Shaping a minibinder against a carrier domain protein

The starting design is a helical minibinder of 77 residues that lays its first helix across the target, a carrier domain-containing protein. All structures and outcomes here are computed, so read every effect on binding as a prediction.

Target: MTPQKLITDYIADVWMDGDAEGLGPQTPIAELNIIDSAGVFDLVHFLQTEFRITVPLHEVSLENFRSVSAIAALVARLRNDDPRKDGPRKNLPRKDDLPKPDLPQDEGGSAA

Starting binder: SARREWFANQVLYAAYFEMGVTEPVDDRRLARRFLRALEREVGPEELKDQTYYASLPPERRERYLRIAKRVVREELQ

Predicted structure:
């Protein structure tokens, strides 16, 4: 599945009641307030987790986030900025290396 | 703390999204400067349990965002 499709599905699921067919690659999502400044952090967090990239603050702009196709291009650029970056860091295995917590692993909701 | 930096990043991402700043910065240093300024303006009690910027009342979101933008401008000078 392409990065563009993954990003479309996420944005539609979070902000458009799952209507991914109503969201094209050129849809001006920032101008239409489909995403806004209050929600941009959630979108960036999704991108960093899904594509294993780091999005610096200075890349978070209207130009880069104007449409799904622009976001996909940003992701591709950030992945290619480190051509040897194939998960050599502190990556995925930290959860898969642990015994499976297939039960209620909530993230801090229990402690209250 | 990590929780407070997590909250700070939410506000700072909103600030950058609106300002269009393109110069690289030290994100963690900026988050700490913002938290210090925010705590000074609104007091530590208001910040004690903040977890999610988007869920705050609109007036509070606007105030925090205004402070964040000011801190960003000062950092870039």
């Amino acid at each position: 599945m392409t990065p563009q499709k993954l990003i479309t599905d996420y944005i539609a699921d979070v902000w458009m009641d799952g209507d991914a067919e109503g969201l094209g690659p050129q849809t001006p999502i920032a101008e239409l307030n489909i995403i806004d400044s209050a929600g941009v952090f959630d979108l960036v967090h999704f991108l960093q987790t899904e594509f294993r990239i780091t999005v610096p603050l200075h890349e978070v702009s209207l130009e880069n986030f104007r449409s799904v196709s622009a976001i996909a291009a940003l992701v591709a650029r950030l992945r290619n900025d480190d051509p040897r970056k194939d998960g050599p860091r502190k990556n995925l295995p930290r959860k898969d290396d642990l015994p499976k917590p297939d039960l209620p692993q909530d993230e801090g909701g229990s402690a209250a | 703390s990590a929780r407070r930096e997590w909250f700070a990043n939410q506000v700072l991402y909103a600030a950058y999204f609106e300002m269009g700043v393109t110069e690289p910065v030290d994100d963690r240093r900026l988050a700490r400067r913002f938290l210090r300024a925010l705590e000074r303006e609104v007091g530590p009690e208001e910040l004690k349990d903040q977890t999610y910027y988007a869920s705050l009342p609109p007036e509070r979101r606007e105030r925090y965002l205004r402070i964040a933008k000011r801190v960003v401008r000062e950092e870039l000078q």

Along that helix, binder Trp6 and Gln10 rest on target Phe41, while binder Tyr13 sits among target Phe41, Val44, Leu57 and Val60. Binder Tyr16 covers target Leu57 and His58, and binder Phe17 meets target Asp36, Ser37, Val40 and Leu62. Each mutant is built on and compared with the reference, the best design so far. All substitutions are in the binder.

Tyr16→Trp is predicted to destabilize the complex greatly. The tyrosine lies against target Leu57 and His58, but the mutant has no reliable placement. The larger ring may be hard to accommodate in these surroundings.

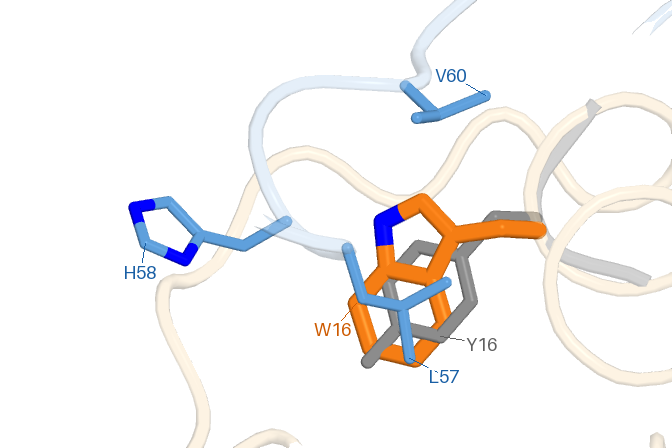
Tyr16→Trp near target Leu57, His58 and Val60, with the old binder overlaid on the new pose, the old side chain gray, the new one orange and target residues blue. The close-ups each come from a single predicted structure, whose polar contacts are dashed; a bond that most other predictions lack is treated as absent in the text.

Leu12→Phe + Tyr13→Arg + Tyr16→Phe is predicted to destabilize the complex severely. All three original residues touch target Leu57, and no clear binding mode replaces theirs. Putting a charge in Tyr13's hydrophobic site is a plausible cause, though it is not tested alone.

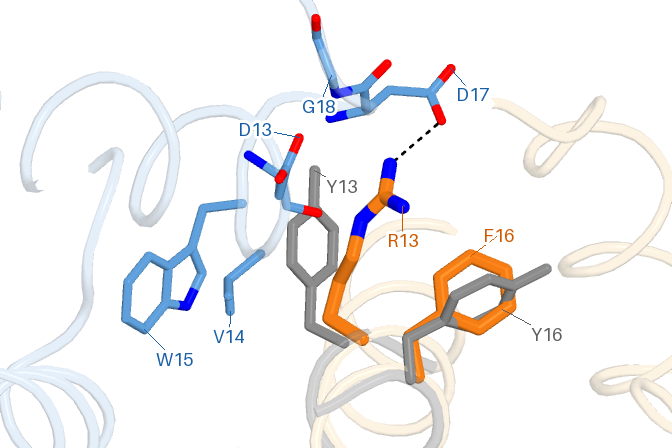
Tyr13→Arg and Tyr16→Phe in overlay, with target Asp13, Val14, Trp15 and Asp17.

Tyr16→Trp + Val21→Ala + Asp27→Glu is predicted to stabilize the complex greatly, and becomes the reference. Binder Trp16 keeps the tyrosine's partners, adds target Val60 and hydrogen-bonds to the backbone of target Leu57. On the second helix, the longer Glu27 also bonds to that residue's backbone, while Ala21, in a binder loop, grazes target Val60. Since tryptophan alone fares badly, its fit seems to depend on one or both companions.

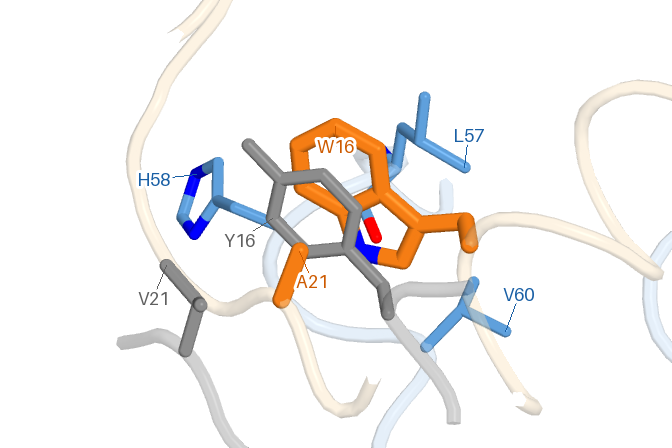
Tyr16→Trp and Val21→Ala beside target Leu57, His58 and Val60.

Ala14→Tyr + Phe17→Leu + Pro24→Thr is predicted to destabilize the complex sharply. In the reference, Ala14 sits against target Ser37, Phe17 spreads over a patch including target Val40 and Leu62, and Pro24 touches target His58. The mutant cannot be placed with confidence, perhaps through crowding at 14 or loss of the ring at 17.

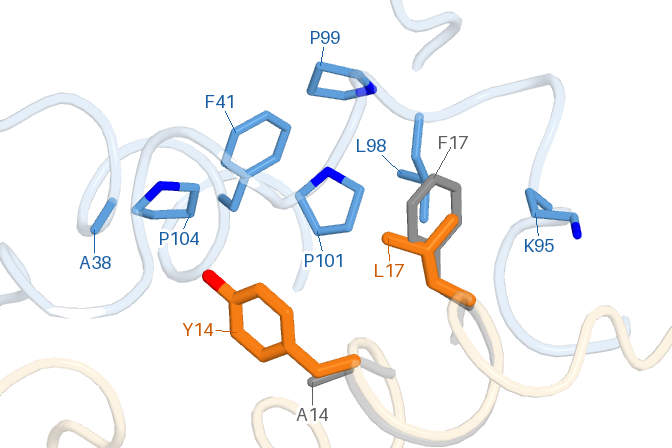
Phe17→Leu and Ala14→Tyr in overlay, with target residues including Ala38, Phe41 and Leu98.

Gln10→Tyr is predicted to destabilize the complex greatly. Glutamine lies against target Phe41, whereas tyrosine leaves the binder's position uncertain. A rigid ring may not fit where a flexible chain does.

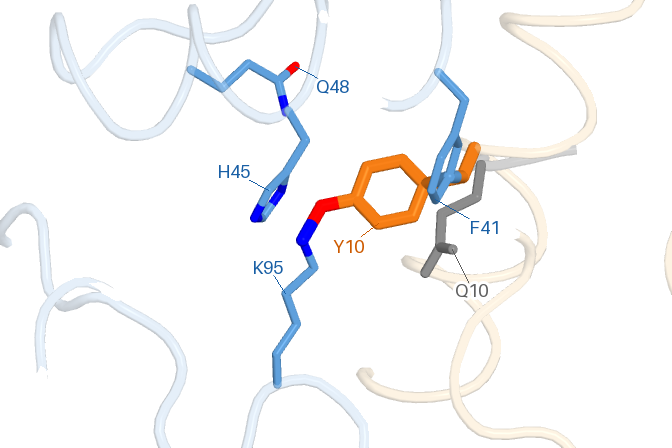
Gln10→Tyr in overlay, with target Phe41, His45, Gln48 and Lys95.

Trp16→Arg is predicted to destabilize the complex severely. Tryptophan covers target Leu57, His58 and Val60, and arginine yields no dependable pose. Arginine can also donate hydrogen bonds, so the trouble is probably its charge or the missing aromatic face.

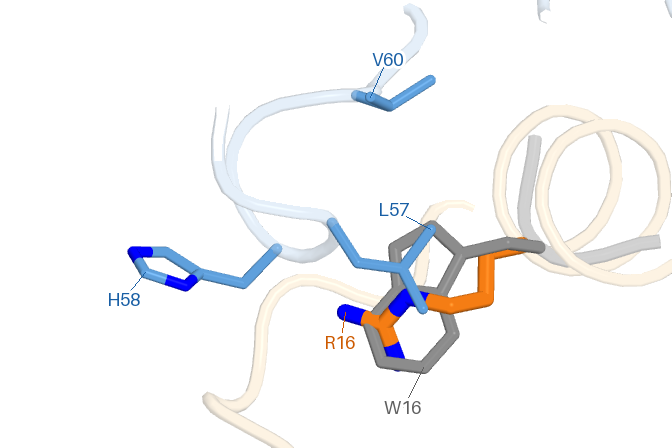
Trp16→Arg with target Leu57, His58 and Val60.

With Ala14→Glu + Leu30→Glu + Tyr53→Met, the prediction is a large destabilization. Ala14 and Tyr53 contact target Ser37 and Ala38 respectively, and Leu30 brushes target Leu57. The mutant has no settled placement to inspect, but added negative charge may suit this acidic target poorly.

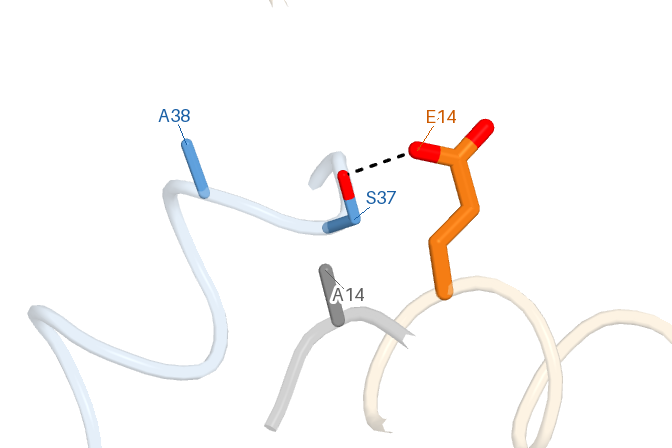
Ala14→Glu with target Ser37 and Ala38.

Tyr13→Leu + Glu27→Phe + Ala54→Tyr is predicted to destabilize the complex greatly. It removes the ring at the center of the hydrophobic patch, gives up Glu27's hydrogen bond to target Leu57 and adds bulk near target Ala38. Any of these could explain why no convincing pose emerges.

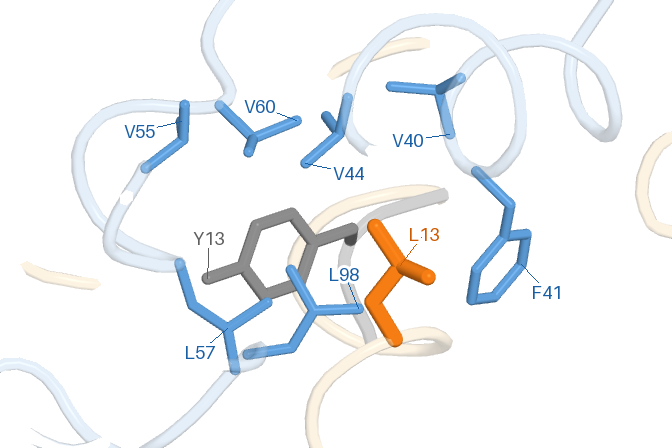
Tyr13→Leu with target residues including Val40, Phe41, Val44, Leu57 and Val60.

Tyr13→Phe + Phe17→Ser + Tyr52→Ser is predicted to destabilize the complex sharply, with the binding mode left unresolved. Position 13 keeps its ring, and Tyr52 only skims target Pro99 in the reference. Suspicion therefore falls on position 17, where serine cannot cover the same nonpolar surface, although the effects are not separated.

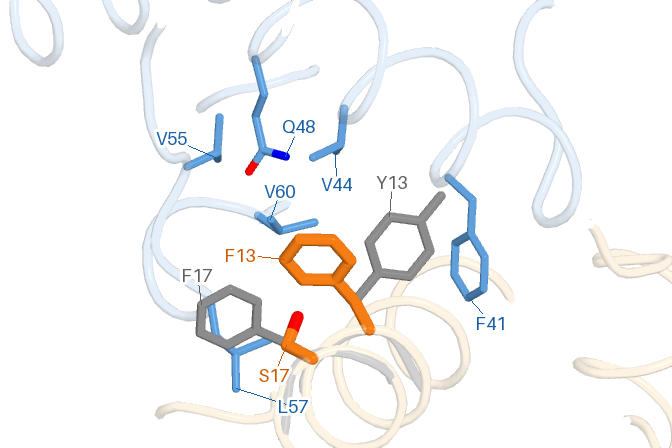
Tyr13→Phe and Phe17→Ser in overlay, with target residues including Phe41, Val44, Leu57 and Val60.

Gln10→Met is predicted to leave stability about the same, and is not kept. Methionine rests on target Phe41 as glutamine does, and binder Tyr52 gains a hydrogen bond to target Asp42. Set beside the tyrosine result, this suggests that a slender, flexible shape matters more than polarity at position 10.

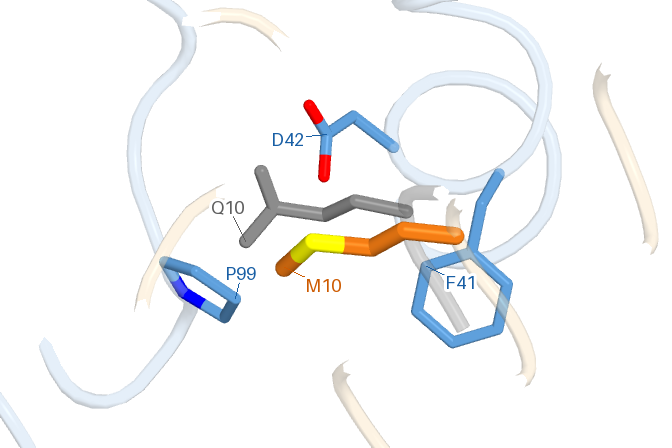
Gln10→Met with target Phe41, Asp42 and Pro99.

Arg3→Tyr + Asn9→Gln + Trp16→Tyr makes little difference to predicted stability, so the reference stands. Position 3 has no lasting contact either way, and Gln9 touches target Phe41 more lightly than asparagine. Tyr16 still covers target Leu57 and His58 but lacks the backbone hydrogen bond and the contact with target Val60. Unless the other substitutions compensate, tryptophan is not essential to the earlier gain.

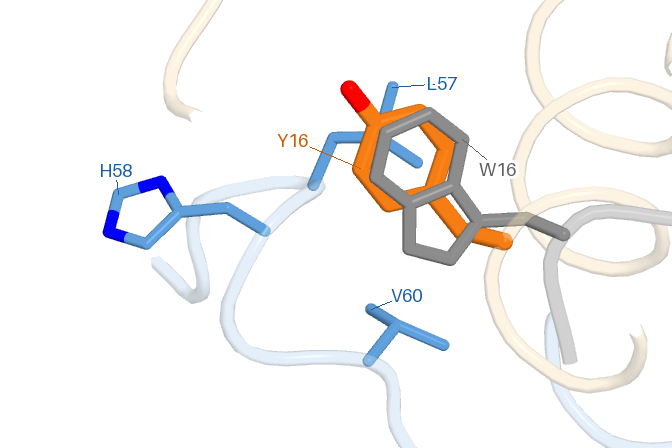
Trp16→Tyr beside target Leu57, His58 and Val60.

Ala31→Leu is predicted to stabilize the complex, and is carried forward. Neither side chain at this second-helix position makes steady contact with the target, yet the pose shifts and binder Gln10 gains a hydrogen bond to target Asp42. The effect looks indirect, perhaps through packing within the binder.

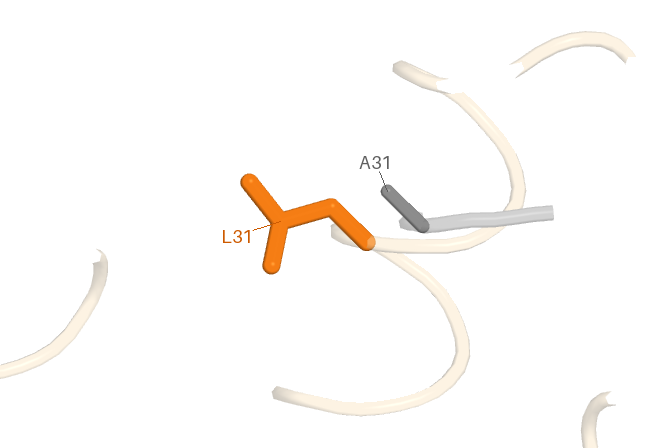
Ala31→Leu, with no target residue near enough to draw.

Asn9→Lys is predicted to leave the complex about as stable as the reference, and is set aside. The pose moves, but lysine keeps asparagine's contact with target Phe41, plausibly through its hydrocarbon stem.

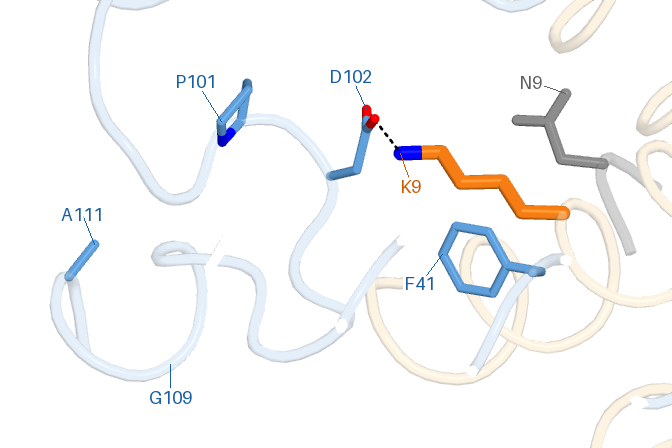
Asn9→Lys with target residues including Phe41, Pro101 and Asp102.

Ala2→Val + Asn9→Phe + Glu18→Leu is predicted to destabilize the complex greatly. Position 2 stays peripheral, and Phe9 reaches target Leu98 as well as Phe41. Leu18 still touches target Ser37 but cannot hydrogen-bond to it, and in the shifted pose binder Gln10 loses its bond to target Asp42. The extra nonpolar contact apparently does not repay these losses.

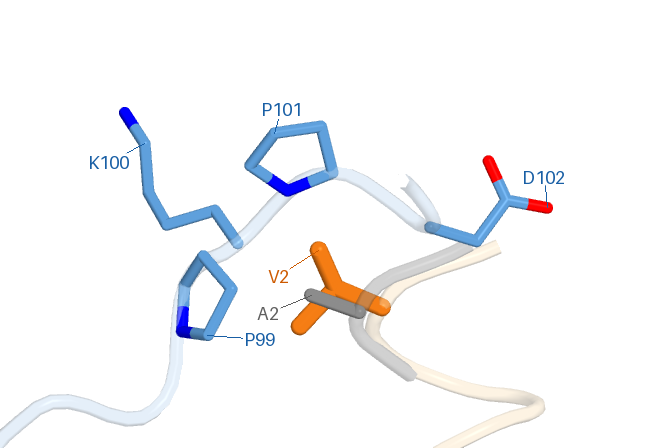
Ala2→Val in overlay, with target Pro99, Lys100, Pro101 and Asp102.

Asp49→Lys + Tyr52→Gln + Arg60→Leu is predicted to stabilize the complex, and becomes the reference. Binder positions 49 and 60, on the third and fourth helices, have no persistent target contact before or after. Loop position 52 trades a glancing contact with target Pro104 for one with Asp42. These contacts do not explain the gain.

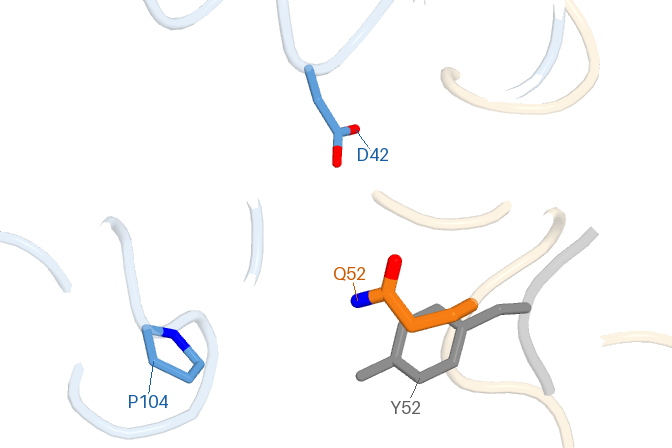
Tyr52→Gln with target Asp42 and Pro104.

Trp6→Asp + Trp16→Phe + Phe17→Ser is predicted to destabilize the complex severely. Trp6 spans target Phe41, His45 and Leu103, whereas aspartate hardly reaches Phe41. Phe16 cannot make tryptophan's hydrogen bonds to the backbone of target Leu57 and Val60, and Ser17 retains only target Val40 from a broad patch. The binder shifts, and its Gln10 loses the bond to target Asp42. New contacts, including a bond from binder Tyr13 to the backbone of target Val55, seem unable to offset so much lost aromatic surface.

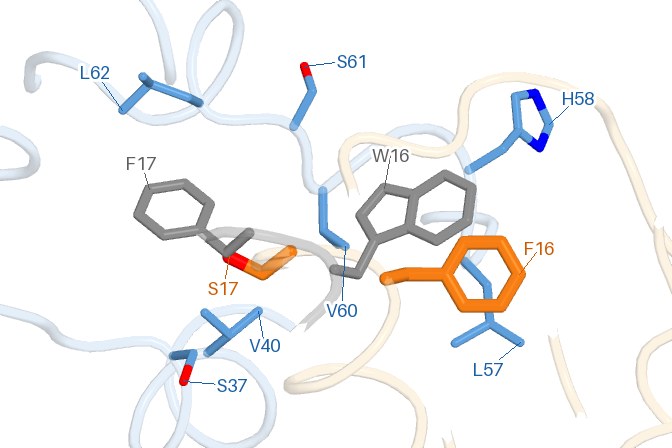
Phe17→Ser and Trp16→Phe with target residues including Val40, Leu57, His58, Val60 and Leu62.

The best design carries Tyr16→Trp + Val21→Ala + Asp27→Glu + Ala31→Leu + Asp49→Lys + Tyr52→Gln + Arg60→Leu. Together these are predicted to stabilize the complex greatly relative to the start, and the interface is modeled with confidence.

Final binder: SARREWFANQVLYAAWFEMGATEPVDERRLLRRFLRALEREVGPEELKKQTQYASLPPELRERYLRIAKRVVREELQ

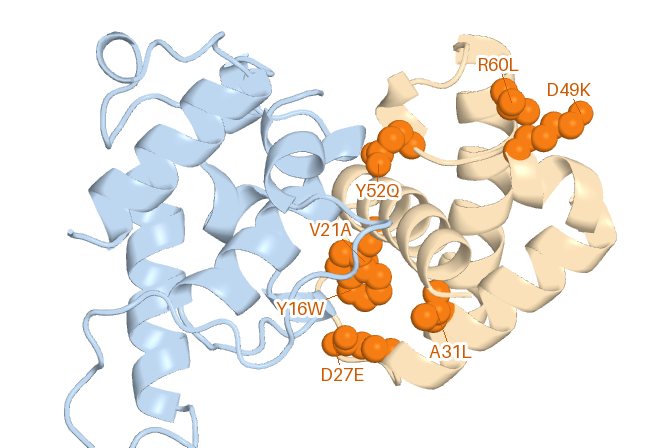
The whole final complex, with the target pale blue, the binder pale orange and side chains that differ from the start as orange spheres.

Against this target, the predictions favor a row of aromatic side chains on one binder helix: Trp6 over target Phe41 and His45, Tyr13 between target Phe41 and Leu57, and Phe17 against target Val40, Leu62 and Phe65. These three are only ever replaced alongside other residues, so their individual worth is inferred. Binder position 16, over target Leu57 and His58, accepts tyrosine, or tryptophan when accompanied by Ala21 and Glu27.

Around that row, the favored design has polar binder side chains that hydrogen-bond to the target: Gln10 to Asp42, Glu18 to Ser37 and Glu27 to the Leu57 backbone. It also keeps a small alanine at 14 and has leucine at 31, away from the interface, while position 9 tolerates some variety. The predictions argue against tyrosine at 10 and arginine at 16 and, less directly, against enlarging 14, replacing the glutamates at 18 and 27 with nonpolar residues, or trading the aromatic row for small or charged side chains.